The target is the mannitol/fructose-specific phosphotransferase system IIA component (Ntr-type) from Treponema, or possibly one domain of it.

Target sequence: MVLQQIFSENTIIMNLESESKDELFHEMVQKIVDACPAVDRKAALESLFSREEKMTTGIVYQVAIPHGVMDSIDTACGAVGISKKGIEYGSLDGNAVHYVFMFLFSADDNSGHLKALKELSCLLQKPDFTRKLSDASSPKEVLSLLRDTE

Starting minibinder sequence: MKRDAEEKELNRELEEIMREFVRRLKKDDGEGSRRLEIVASIFAILYVDYEEDFEEGFEFVYEDLAKDGNDEEEAILDRIYDFFKKGRRFRR

Here is the predicted structure of the unmutated complex.
């Protein structure tokens, strides 16, 4: 399970405070840097904003998947954020974002990038997945929900 | 280079197409359109991520998604693939 390797209890934010995309990227990158000090904050933000400028990563069903590719990391890392109030993101379906899956991928691991998005797609296709995220009471509970792709 | 400007315009047009596609699906098929909406969104993400290799990325994701789908869902996924492949050709 690639998602279980990318996310940990220390990178799960149960209630995001951000209200905009810019605030969100800074809030979540800080969480990643706190858990993974080898990640350079400026480089991470630059990669995320650069990708986001190409096309929104806010998709459907209140979900966004901001991501960036970095030369300086060997393995992917990331953060999961849940927002009760919602974030103005510019999603494809016009709705505010409440569930954010942020990825920082290694430039050297193209197959891991694809595999992560495939696993997340399978989870998102389950109609109860986002409701279960909202009902979760702890980072451990959120992390266990990522395991159910099997 | 001039390809960069063309690619930015193509990505903008892809986003507009995706917004219209999602709007139409939600109007026509609420819960039943979830798989199609998610797969189409992920395909658009992969198209932007891989650009020159988007067909490889789509097939990689499609094969795994189709494994759990029925014949009707597989036909819908094939239509999504054809939509993005045609769109790319027509813009050149």

All structures and binding outcomes here are computed predictions, with no experimental measurements behind them.

## Trial 1: K26M+R34Q

The binder's K26, in helix 1, lay against target D93. Its R34, in helix 2, touched target Y61, Q125 and P127 and hydrogen-bonded to the L124 backbone. With K26M+R34Q, the binder was predicted to bind less tightly. M26 still met target D93, but Q34 reached only Y61. Losing arginine's reach or either positive charge may have mattered.

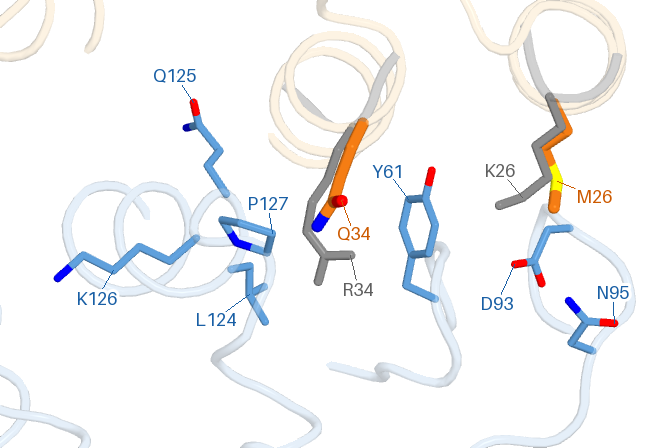
K26M+R34Q near target Y61, D93 and Q125, with old side chains gray, new ones orange and target residues blue. Throughout, dashed lines are the polar contacts of just the one model drawn; the text counts only contacts that most of the models share.

## Trial 2: E31D+R34K

The binder's loop residue E31 grazed target P127, while R34 spanned target Y61, L124, Q125 and P127. In this model, E31D+R34K left the binder about as good at binding. K34 kept only target Y61, which D31 brushed, and binder D64 formed a salt bridge with target K118. That bridge or the retained charge may have offset the lost contacts. The starting design remained the best so far.

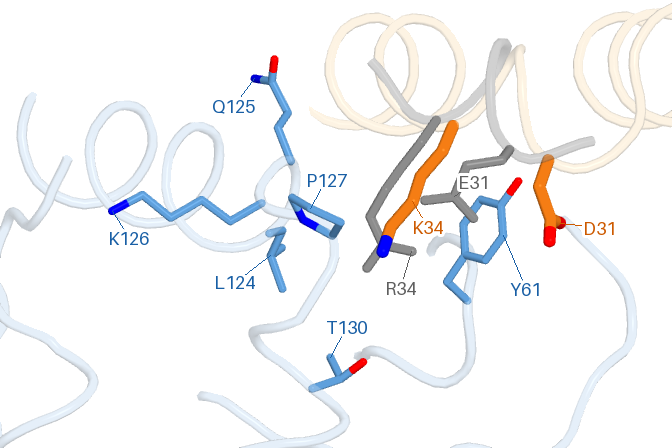
E31D+R34K near target Y61, L124, Q125 and P127.

## Trial 3: L14I+G57E

The binder's L14, in helix 1, rested on target M55, and G57, in helix 3, just reached target L114. Once the binder acquired L14I+G57E, the complex was expected to be more stable. I14 now met target L114, while E57 had no lasting target contact. A better hydrophobic fit for helix 1 was plausible, as was glutamate steadying helix 3, but neither change was tested alone. Both were carried forward as the best design so far.

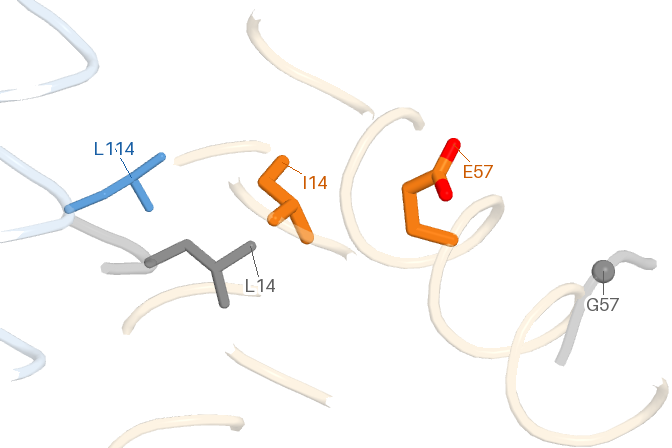
L14I+G57E beside target L114, with the old binder overlaid on the new pose.

## Trial 4: G87L

The binder's G87, in helix 4, lay outside the interface. With G87L, predicted binding was about as tight as before. L87 also stayed clear of the target, which probably explained the indifference, although a few contacts changed elsewhere. The change was not kept.

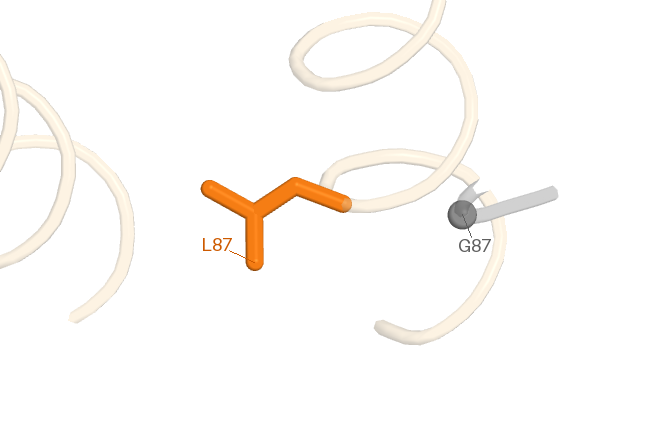
G87L, overlaid in the new pose, with no target residue close enough to draw.

## Trial 5: S41T

The binder's S41, in helix 2, sat against target I59. In this model, S41T left the binder worse at binding. T41 kept target I59 and added L92, so more contact did not mean a better design. Threonine's branched side chain may have crowded the site or suited the helix less well.

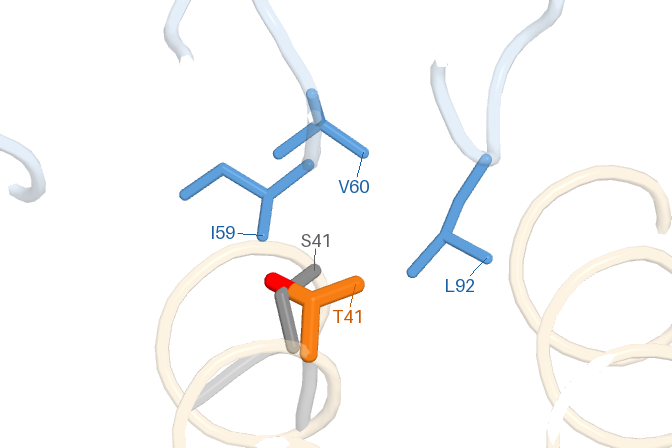
S41T among target I59, V60 and L92.

## Trial 6: I17L

The binder's I17, in helix 1, leaned on target L114 and K118. With the binder carrying I17L, the computed complex was probably less stable. L17 held neither contact. Since leucine is just as large and similarly hydrophobic, isoleucine's shape seemed to matter.

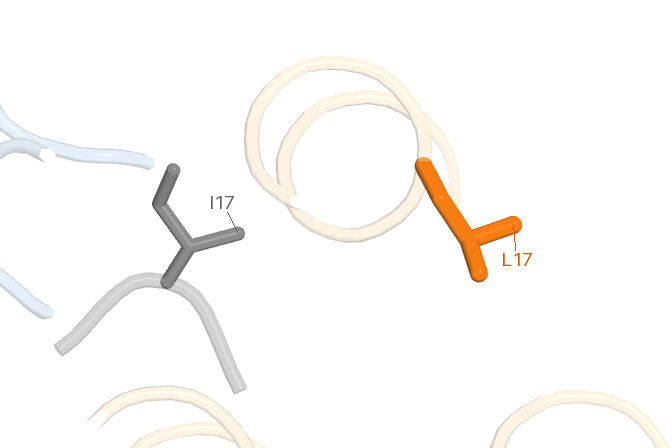
I17L, overlaid in the new pose, with no target residue within drawing range.

## Trial 7: I14M+E31T

The binder's I14 touched target L114, and E31 now lay against target P127. With I14M+E31T, the binder was predicted to bind less tightly. M14 only skimmed target M55, and T31 had no persistent partner. Flexible methionine may have anchored helix 1 poorly, though either change could have been responsible.

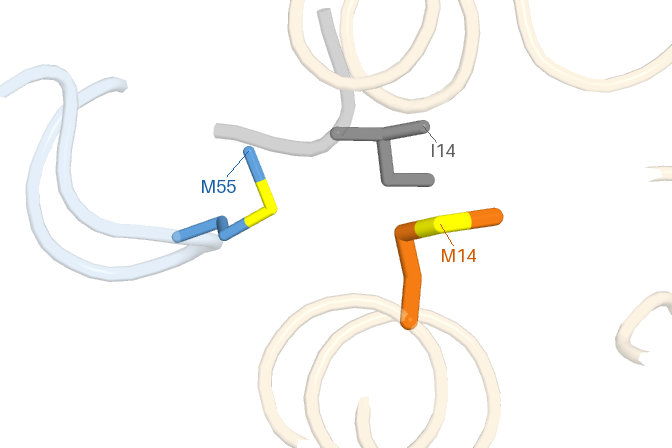
I14M near target M55, with the old binder overlaid on the new pose.

## Trial 8: E31V+F90E

The binder's loop residues E31 and F90 contacted target P127 and L92, respectively. In this model, E31V+F90E made the binder worse at binding. Neither new residue engaged the target. Glutamate was a poor chemical match for a leucine surface, but its effect could not be separated from valine's.

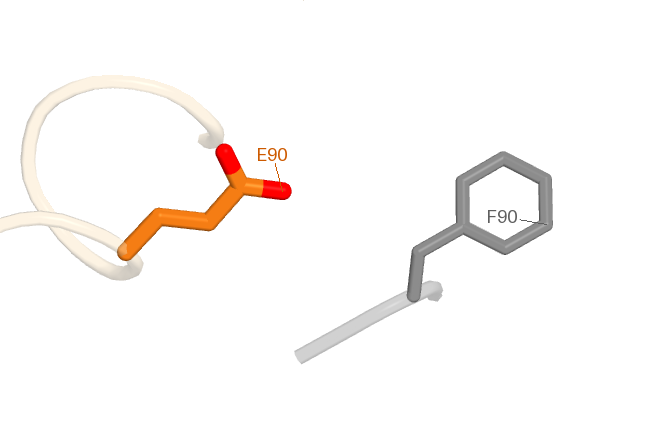
F90E, overlaid in the new pose, with no target residue near enough to show.

## Trial 9: E20W+E37F

The binder's E20, in helix 1, formed a salt bridge with target K118, and E37, in helix 2, hydrogen-bonded to target Y61. With E20W+E37F in place, the complex was expected to be less stable. W20 found no regular partner, and F37 met target V60 instead of Y61. The aromatic rings apparently could not make up for the combined loss of polar pairings.

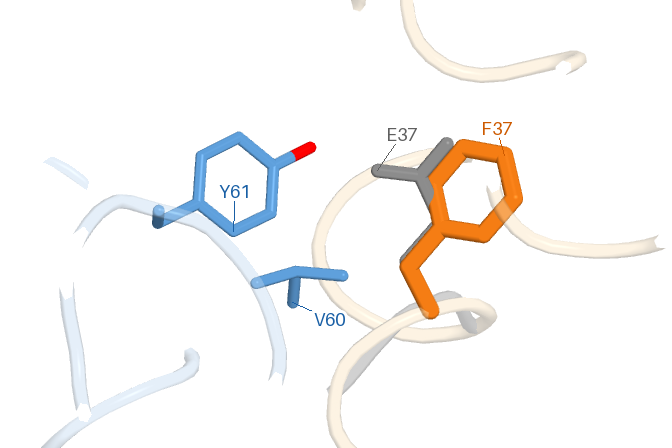
E37F beside target V60 and Y61.

## Trial 10: I17K

The binder's I17 bridged target L114 and K118. With I17K, predicted binding was weaker. K17 lost both contacts, as leucine had. This again suggested a need for isoleucine's shape, and a positive charge near target K118 may have added repulsion.

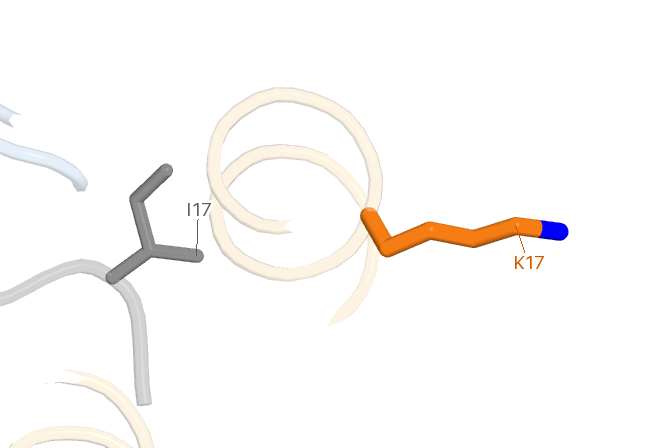
I17K, overlaid in the new pose, with no target residue close enough to draw.

## Trial 11: Y50F

The binder's Y50, in helix 2, nestled against target N110, H113 and L114, hydrogen-bonding to N110 and H113. In this model, Y50F left the binder better at binding. F50 kept the same neighbors without the hydrogen bonds. Binder L10 gained target L114, and binder R34 traded target P127 for a hydrogen bond to the Q125 backbone. The hydroxyl's bonds may not have repaid the cost of removing it from water. Y50F joined L14I+G57E in the best design so far.

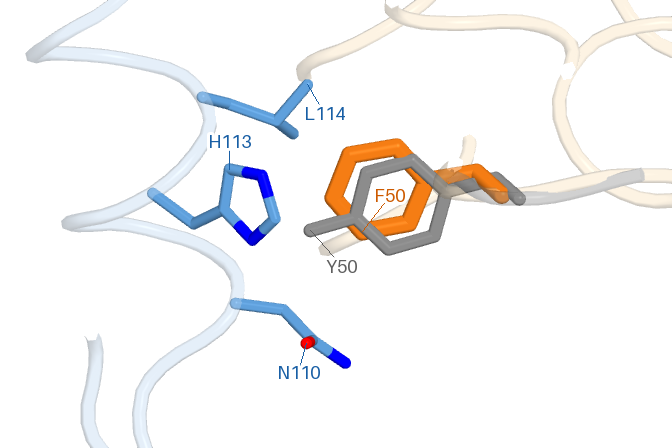
Y50F against target N110, H113 and L114.

## Trial 12: E73D

The binder's E73, in helix 4, did not engage the target. Once the binder acquired E73D, the modelled complex was far less stable. D73 stayed off the interface too, yet the binder repositioned: its L10 and E13 left target L114 and S111, and its E15 returned to target M55 and T56. Aspartate favors helices less than glutamate, but the contacts did not explain why the binder moved.

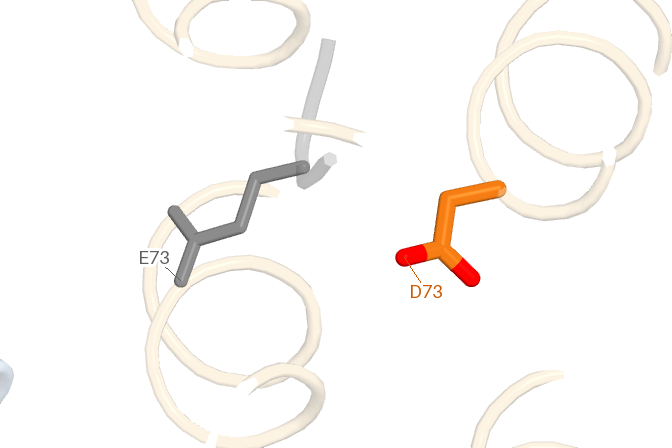
E73D, overlaid in the new pose, with no target residue within drawing range.

## Trial 13: D68M

The binder's D68, in helix 3, had no regular partner on the target. With D68M, the binder was predicted to bind less tightly. M68 reached target C122, but helix 1 again gave up target L114 and S111 contacts for M55 and T56. That rearrangement may have outweighed the added hydrophobic contact.

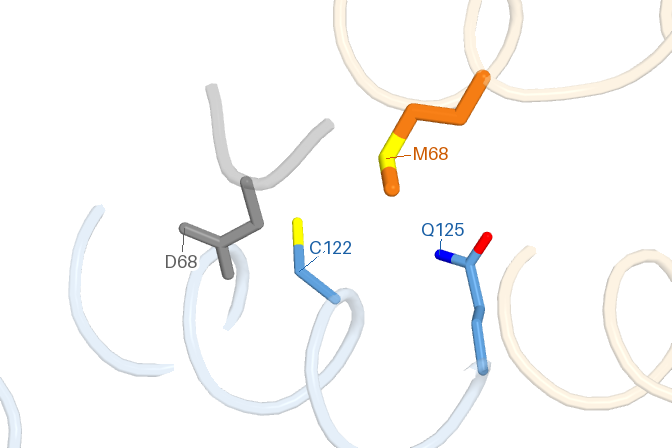
D68M near target C122 and Q125, with the old binder overlaid on the new pose.

## Trial 14: R88V

The binder's loop residue R88 made no sustained contact with the target. In this model, R88V left binding about the same. V88 made none either, so the interface seemed not to need this charge. The change was not kept.

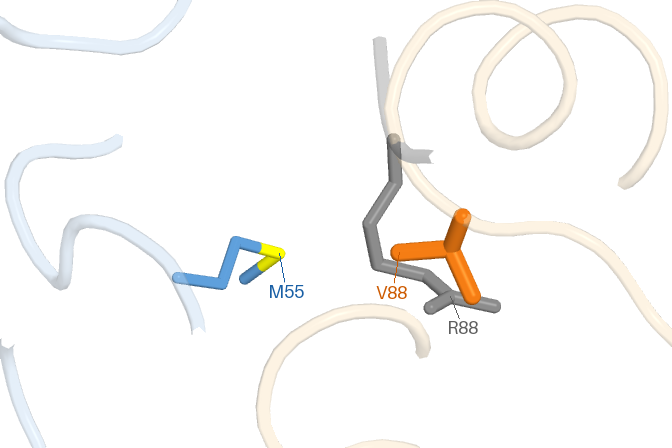
R88V with target M55 nearby.

## Trial 15: R3K

The binder's R3, near the N-terminus, was clear of the target. With the binder carrying R3K, the complex was expected to be about as stable as before. K3 preserved the charge and also stayed clear, so little effect was unsurprising. The best design so far retained R3.

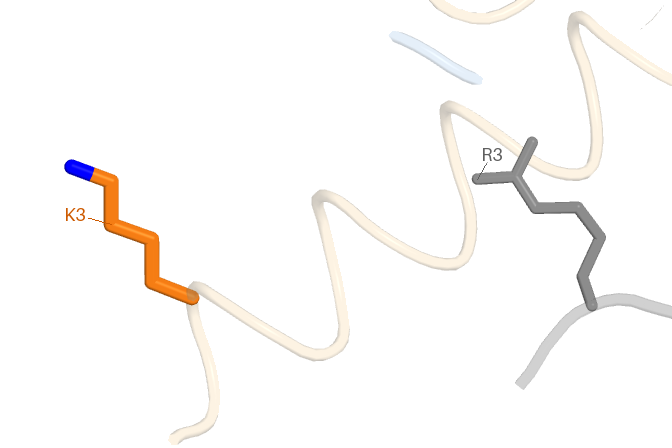
R3K, overlaid in the new pose, with no target residue near enough to show.

## Trial 16: F90K

The binder's F90 no longer touched the target consistently in the best design so far. With F90K, predicted binding was far weaker. K90 found no partner, and helix 1 moved toward target M55 and T56, losing its L10 and E13 contacts. Both charged replacements at position 90 had now appeared in poorer designs. The ring may have supported the binder's own fold, though the contacts could not establish this.

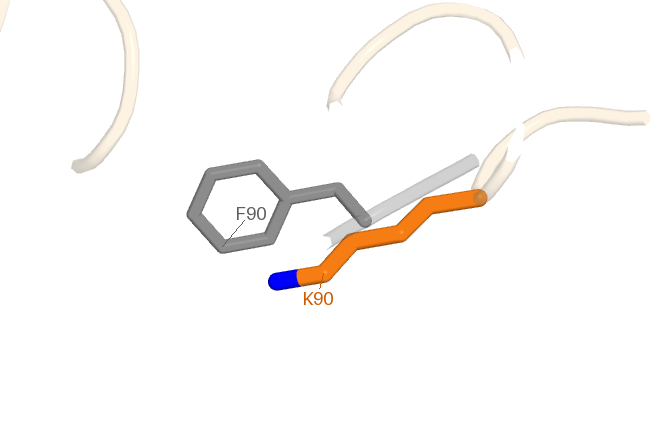
F90K, overlaid in the new pose, with no target residue close enough to draw.

## Trial 17: I45T

The binder's I45, in helix 2, fitted among target M55, T57, I59 and I65. In this model, I45T left the binder no better or worse at binding. T45 retained only target I65. Threonine's similar branching may have sufficed, but the contacts did not explain the tolerance. The change was not kept.

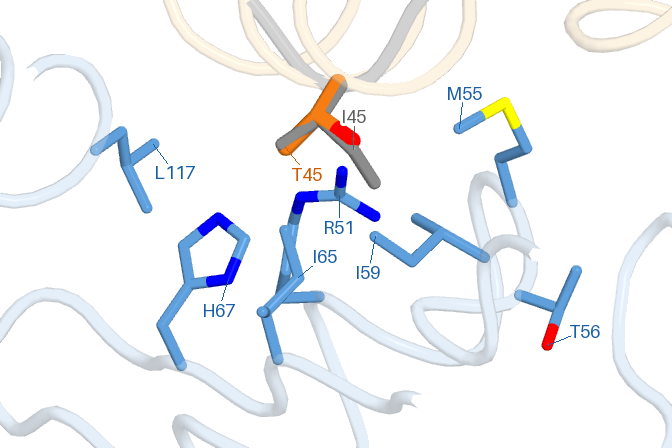
I45T among target M55, I59, I65 and H67.

## Trial 18: I17V+S41T

The binder's I17 touched target L114 and K118, and S41 touched target I59. With I17V+S41T in place, the computed complex was less stable. V17 lost both contacts, binder E20 lost its salt bridge to target K118, and T41 again added target L92. Valine may have been too short, but S41T had already been unfavorable alone, so valine's share was uncertain.

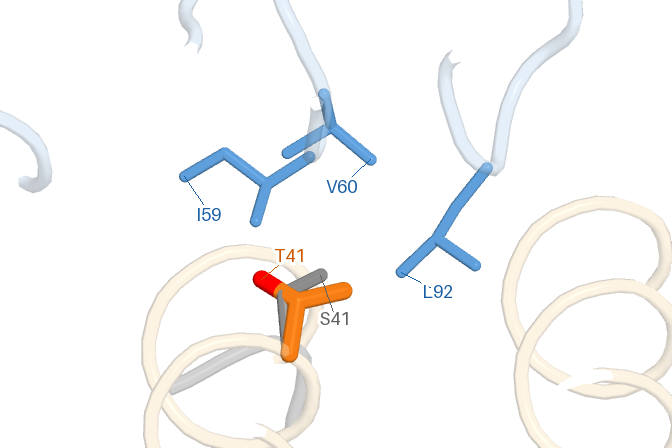
S41T beside target I59, V60 and L92.

## The final design and what the target favored

The best design overall carried L14I+Y50F+G57E. It was predicted to bind far better than the start, with a confidently modelled interface.

Final sequence: MKRDAEEKELNREIEEIMREFVRRLKKDDGEGSRRLEIVASIFAILYVDFEEDFEEEFEFVYEDLAKDGNDEEEAILDRIYDFFKKGRRFRR

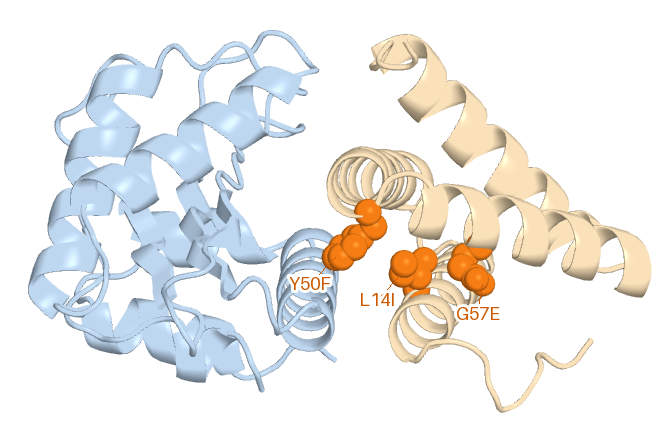
The final complex, with the target pale blue, the binder pale orange and the changed side chains as orange spheres.

The predictions favored hydrophobic side chains around target L114, supplied by binder L10, I14, I17 and F50. Phenylalanine outperformed tyrosine at position 50, and no replacement at position 17 kept isoleucine's contacts.

Helix 2 carried much of the remaining interface. Binder I38, I42, A44, I45, L46 and V48 covered target M55, I59, I65, L117, S121 and L124, while D49 paired with target R51, H67 and H113. Of these binder positions only 45 was varied, and it tolerated threonine. Position 41 preferred small serine to threonine.

Around this core, the predictions favored keeping acidic binder E20 and E37 opposite target K118 and Y61, and a positive side chain at binder position 34, though that evidence came from paired changes. Binder positions 3, 87 and 88 tolerated the changes tried. The predictions argued against a charge at binder position 90, and against E73D and D68M. E73D, D68M and F90K each drew helix 1 contacts from target S111 and L114 back toward M55 and T56, so lying outside the interface did not make a position safe to change.